The target is small ribosomal subunit protein eS4 from Pyrobaculum aerophilum.

Target sequence: MVHLRRTLAPAWWPIPRKKGGVWVVRPSPGPHSLAYSLPLALIIRDVLKYAKTMHEARYIISRGYVKVDGVVRRDYKFPVGLMDVIEIVPTGEVYRVVPDADKYYNLLPISTEEAALKLLRVEGKTMVKGGRIQLHFHDGRNLITTLEAGKQIKTFDSVLYDLRNKAIKAHIPLKLGVNAVVIHGSNVGFSGTLYEIVWTLKRKQSVVALKKGDEVRRTILNYVMAVGSEGPVIKISP

Starting minibinder: QLERRKREAIREVREAARRIRNREYRNSFVRDSERDINRVRTLEELREIVGLIDNVFRFLLVAQEIAERRARRARGGNQ

Backbone model:
Amino acid sequence: MVHLRRTLAPAWWPIPRKKGGVWVVRPSPGPHSLAYSLPLALIIRDVLKYAKTMHEARYIISRGYVKVDGVVRRDYKFPVGLMDVIEIVPTGEVYRVVPDADKYYNLLPISTEEAALKLLRVEGKTMVKGGRIQLHFHDGRNLITTLEAGKQIKTFDSVLYDLRNKAIKAHIPLKLGVNAVVIHGSNVGFSGTLYEIVWTLKRKQSVVALKKGDEVRRTILNYVMAVGSEGPVIKISP
Amino acid sequence: QLERRKREAIREVREAARRIRNREYRNSFVRDSERDINRVRTLEELREIVGLIDNVFRFLLVAQEIAERRARRARGGNQ
Repeated sequence: MVHLRRTLAPAWWPIPRKKGGVWVVRPSPGPHSLAYSLPLALIIRDVLKYAKTMHEARYIISRGYVKVDGVVRRDYKFPVGLMDVIEIVPTGEVYRVVPDADKYYNLLPISTEEAALKLLRVEGKTMVKGGRIQLHFHDGRNLITTLEAGKQIKTFDSVLYDLRNKAIKAHIPLKLGVNAVVIHGSNVGFSGTLYEIVWTLKRKQSVVALKKGDEVRRTILNYVMAVGSEGPVIKISP
Repeated sequence: QLERRKREAIREVREAARRIRNREYRNSFVRDSERDINRVRTLEELREIVGLIDNVFRFLLVAQEIAERRARRARGGNQ
């Protein structure tokens, strides 16, 4: 219940596979699914290596030395996922969780200015009281917008979100010619220009092609995130 | 005997904290450590919490070296 068998943990987790215990930390429930999240304690112990044991990592986190998206998180099982901003308060180090071809998701060092910004994909939208539109983002955030702004922003578009003001700074439509990155699947971490979309009945399974120079890779729409019209709007690679 | 060992641990925490140069982190380290030491009910719990406090102390020392190095680089480049 509170533990997860090691063999059921996502393969990309940076944990010992041959010399650890049978159990690993199970992420708390949250918007990032088990397959696409990493418990905060594993970031402290296994990625950044500020602790040797889970108990030590848990204690560091309980002291409030770690922020996710600008908020102190004291839950060592907190699910960290795509585009999350991780701050190690006493060091001043700030990282973004980004797709990576080698590590699936990796911690990319970013500046304190970038720490206030987050790239979010629109997963859905609903009509709410007063005729306004609530956007639902990939990290579980919701944002109520005006009817006009909400009508402009489509599912699978991205937004550059201001974490401090809780407001959209930029809208990045998913359309031909946009720069995009693969966020799931075997092509994770590949980035390029959205070259082709072949629509299917199940929209999430529509086939998209990303082009980088002469290299073209195909994946499904659900595995792609728009990152900017003239290159990425935030740093998403070294 | 438990209370004596707690007082000894608290003195050690306060002395070790002098190596933490950032005043805010030094003060919170002492405050939080004393609170956790005072809450334990057995010598075994005390031994365990002292080990965890020692780990946080080492983390803060490493963190201050990192933060100071980053501050030097921001002002004038790598040394």

Nothing here is measured in a lab: all structures and outcomes are computed predictions.

When you put D32Q+N55L+A67E into the starting binder, our first reference, predicted affinity falls sharply. Binder Leu55 adds contact with target Ile60, and binder Gln32 hydrogen bonds to target Arg63. However, that arginine loses its salt bridge to binder Asp36, and binder Glu67 gives up the alanine's contact with target Thr91. These losses may outweigh the gains.

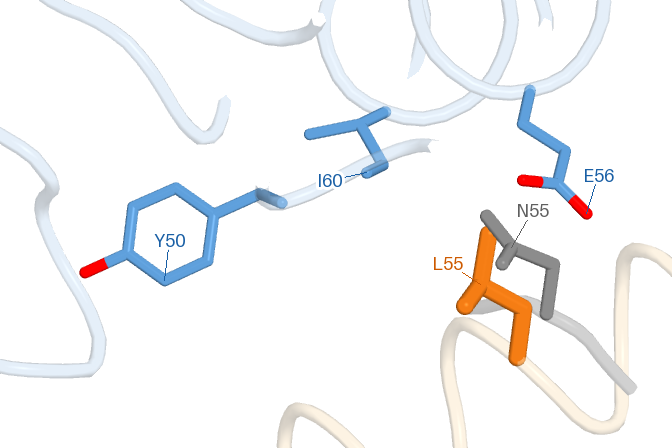
N55L beside target Tyr50, Glu56 and Ile60, with the old side chain gray, the new one orange and target residues blue. These views use one predicted model apiece and draw its polar contacts as dashes; a bond that most other predictions lack is treated as absent in the text.

With the S28L+D36Y+N55Y+F59V variant, binding is expected to drop far below the reference. The binder cannot be placed reliably, so only the old contacts offer clues. Binder Phe59 normally sits among target Tyr50, Ile60, Tyr65, Ile88 and Pro90, a hydrophobic patch that valine is probably too small to cover. D36Y also removes the carboxylate that holds target Tyr59 and Arg63.

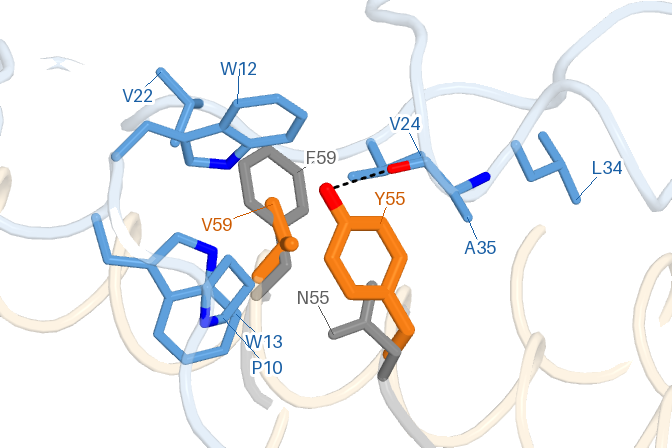
F59V+N55Y, with the old binder laid onto the new pose, near target Trp12, Trp13, Val22 and Val24.

There is reason to expect that L43E+N55L makes binding weaker. Binder position 43 has no lasting contact with the target either way, though a charge there could disturb the fold. Binder Leu55 again reaches target Ile60, while binder Phe59 loses that contact and binder Ile53 leaves target Tyr59. The leucine may be rearranging the packing more than adding to it.

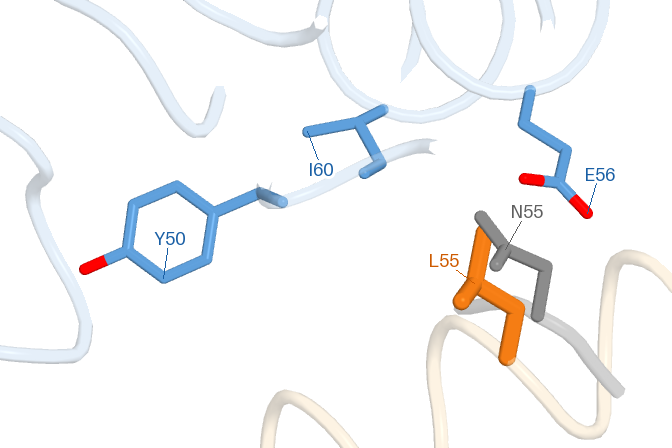
N55L with target Tyr50, Glu56 and Ile60.

The modelled interface after N55R+L60Y+I66N is much less stable. Binder Arg55 forms a salt bridge with target Glu56, and the new side chains hydrogen bond to the target's Tyr50 backbone, Tyr65 and Thr91 backbone, respectively. Meanwhile, binder positions 25 and 60 come away from target Pro90, and position 66 no longer rests against target Thr91 and Glu93. Polar bonds, which compete with water, may be poor compensation for that packing.

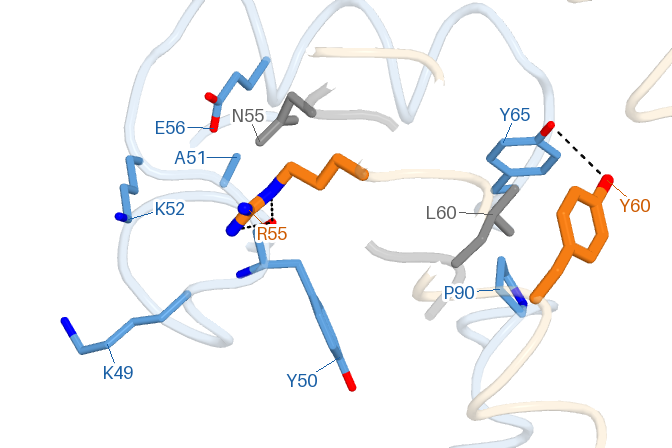
N55R+L60Y among target Tyr50, Glu56, Tyr65 and Pro90.

If the binder takes on Y25F+I53F+N55L, its engagement with the target is predicted to be badly impaired. Without the hydroxyl, binder Phe25 cannot hydrogen bond to the backbone of target Val89. Binder Phe53 only grazes target Tyr59, where isoleucine sat snugly, and Leu55 again takes over from binder Phe59 at target Ile60. Any of these could contribute.

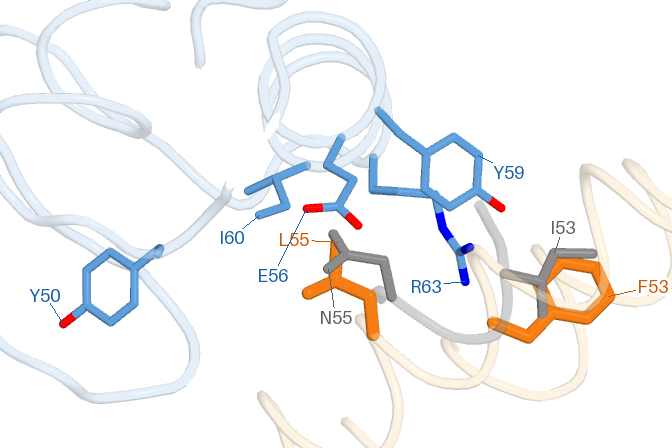
N55L+I53F with target Glu56, Tyr59, Ile60 and Arg63.

Put Y25V+F59M+L60W into the binder, and predicted affinity falls steeply. No dependable arrangement of the complex emerges. All the replaced residues touch target Pro90 in the reference, so reshaping them together plausibly spoils the fit around its ring.

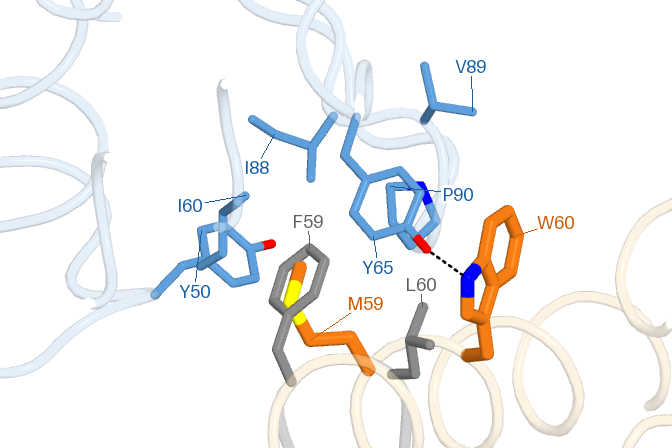
F59M+L60W near target Tyr50, Ile60, Tyr65 and Pro90.

Once Y25F+D32E is in place, binding is expected to increase, and this variant becomes the reference. Binder Phe25 loses the tyrosine's hydrogen bond but stays against target Val89 and Pro90, so that bond appears dispensable. Binder Glu32, longer than aspartate, adds a salt bridge to target Arg63. The bridge may help, although neither change is tested alone.

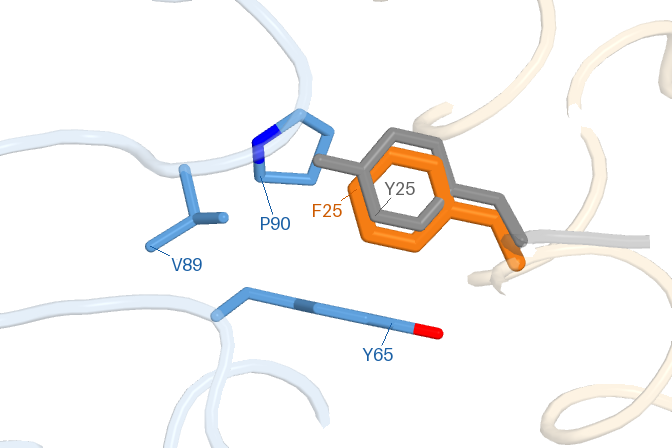
Y25F beside target Tyr65, Val89 and Pro90.

F25L+I53L+A67N can be expected to weaken binding relative to this new reference. Binder Leu25 loses target Val89 and only brushes Pro90, while binder Leu53 keeps contact with target Tyr59. Binder Asn67 hydrogen bonds to the backbone of target Pro90, binder Arg70 switches its backbone partner from target Gly92 to Thr91, and binder Phe59 leaves target Ile60. Together these suggest an unfavorable shift of the binder's third helix.

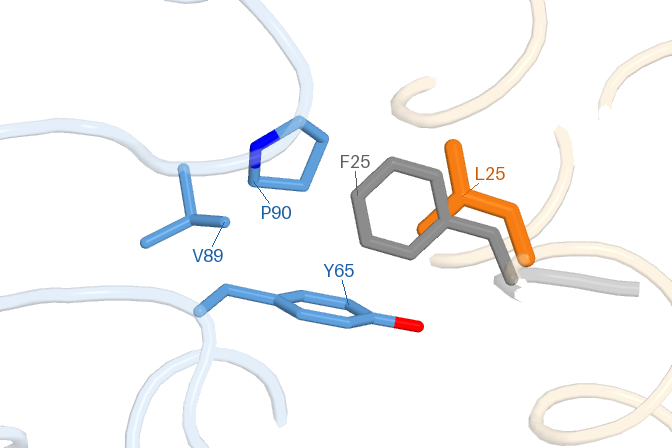
F25L beside target Tyr65, Val89 and Pro90.

After S28W+I49L+L52Y, the interface is predicted to be far less stable, and its geometry is uncertain. In the reference, binder Ile49 and Leu52 both lean on target Tyr59, with Leu52 also meeting target His55 and Glu56, while binder Ser28 skims target Tyr65. Bulky rings at 28 and 52 may not fit these spaces.

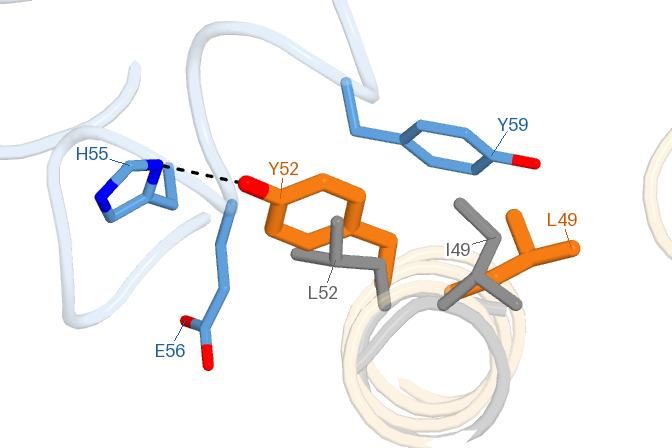
L52Y+I49L with target His55, Glu56 and Tyr59.

If the binder takes on F25L+E32D+V56A, its engagement is predicted to be enhanced, and this variant becomes the reference. Binder Leu25 keeps target Pro90 but not Val89. The restored binder Asp32 touches target Arg63 without a salt bridge, and binder Ala56 meets target Tyr59 as valine did. The contacts do not explain the gain. Alanine favors helices more than valine and may let the surfaces settle together, but its effect is not isolated.

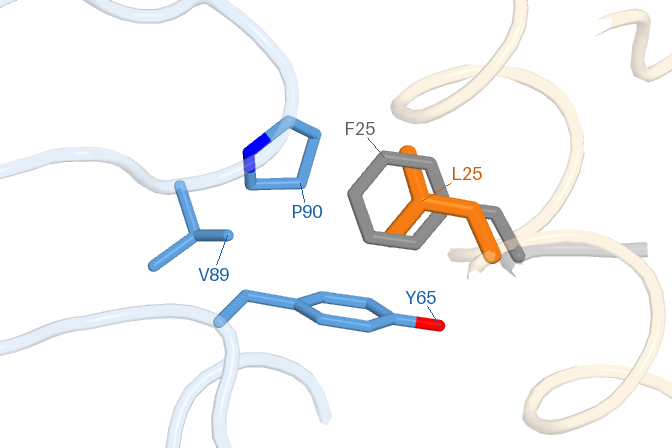
F25L with target Tyr65, Val89 and Pro90.

When you put Q1D+A16G+L25F+N78H into that reference, computed affinity falls. Binder Phe25 regains target Val89 and binder Ile66 picks up target Tyr50, but binder Leu52 loses target Glu56. The other changed residues make no stable contact with the target. One possible cost is Gly16, whose flexibility could loosen the binder's first helix.

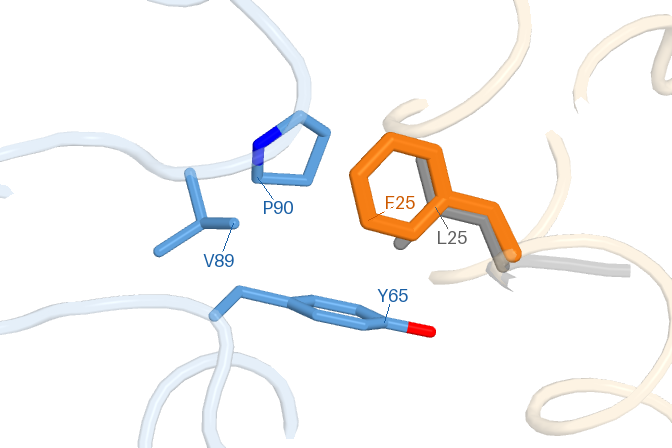
L25F beside target Tyr65, Val89 and Pro90.

With Q1D+R19Q+N55H+R58M, binding is expected to increase slightly, and all four changes pass into the reference. Only binder His55 consistently touches the target. It keeps the asparagine's contact with target Glu56, adds Ile60 and hydrogen bonds to the backbone of target Tyr50. A polar ring plausibly suits this partly charged, partly hydrophobic spot, though the other changes may contribute.

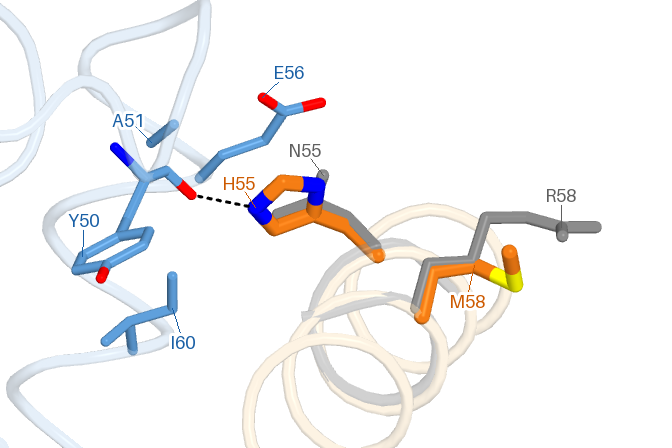
N55H+R58M with target Tyr50, Ala51, Glu56 and Ile60.

There is reason to expect that D36L+I53F+L60R+A63L makes binding much weaker. The modelled placement is too doubtful to read new contacts from. Leucine cannot reproduce the bonds from binder Asp36 to target Tyr59 and Arg63. L60R puts a charge where the binder met target Tyr65 and Pro90, and A63L may crowd target Pro90 and Thr91.

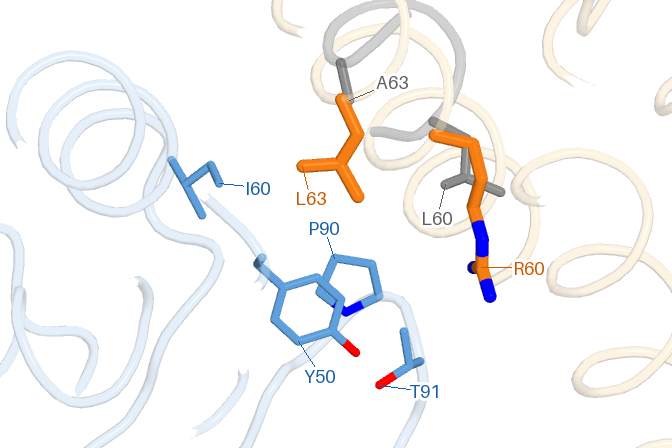
A63L+L60R, with the old binder laid onto the new pose, near target Tyr50, Ile60, Pro90 and Thr91.

The modelled interface after F29Y+L52T+H55K+A56M is less stable than the reference. Binder Met56 spreads across target Tyr59, Ile60, Arg63 and Tyr65, but binder Ile49 and Ile53 lose Tyr59, as though the longer side chain props the helix away. Binder Thr52 hydrogen bonds to target His55 but loses Glu56. Binder Lys55 lacks the histidine's hold on target Tyr50 and Ile60, and binder position 29 stays peripheral.

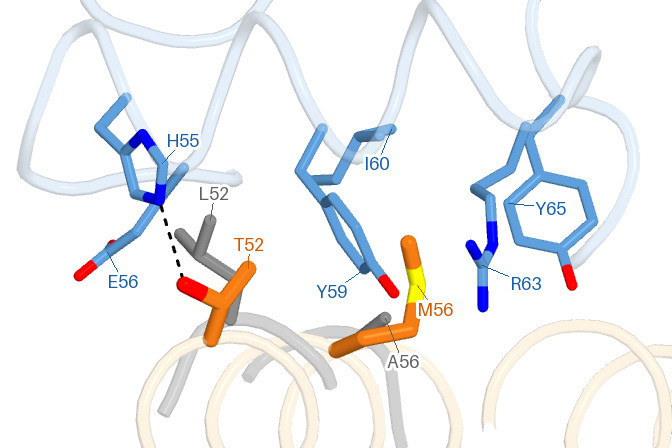
L52T+A56M among target His55, Glu56, Tyr59, Ile60, Arg63 and Tyr65.

The best design overall carries Q1D+R19Q+Y25L+N55H+V56A+R58M and is predicted to bind far better than the starting binder, with a confidently modelled interface.

Final sequence: DLERRKREAIREVREAARQIRNRELRNSFVRDSERDINRVRTLEELREIVGLIDHAFMFLLVAQEIAERRARRARGGNQ

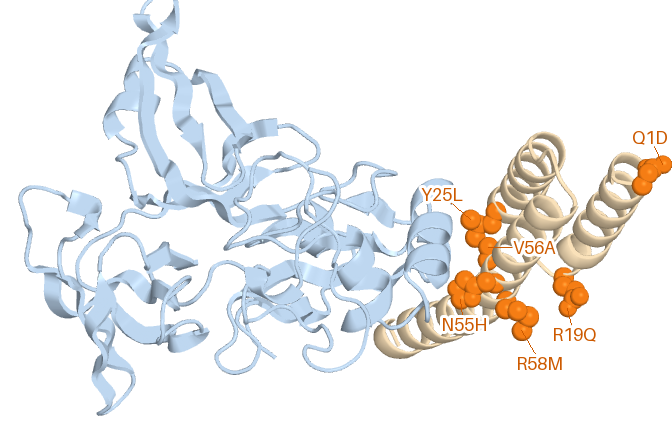
The final complex, with the target pale blue, the binder pale orange and side chains that differ from the start as orange spheres.

The predictions favor a binder whose third helix supplies most of the packing, although changes always come in groups and single-position preferences are inferences. Binder Ile49, Leu52, Ile53 and a small Ala56 form an aliphatic surface for target Tyr59. An aromatic Phe59 on the binder covers target Tyr50, Ile60, Tyr65 and Pro90, with binder Leu60 alongside and a nonpolar residue at 25 also meeting Pro90. Alanines at binder 63 and 67 lie close against target Thr91, while binder Ile66 and Arg70 reach target Glu93.

The favored polar contacts run from binder Asp36 to target Tyr59 and Arg63, supported at Arg63 by binder Ser33 and an acidic residue at 32, and from binder His55 to the backbone of target Tyr50. On the binder, the predictions argue against replacing Asp36, Leu52, Phe59 or Leu60, placing leucine at 55, adding bulk at 28, 53, 56, 63 or 67, and trading close packing for extra hydrogen bonds.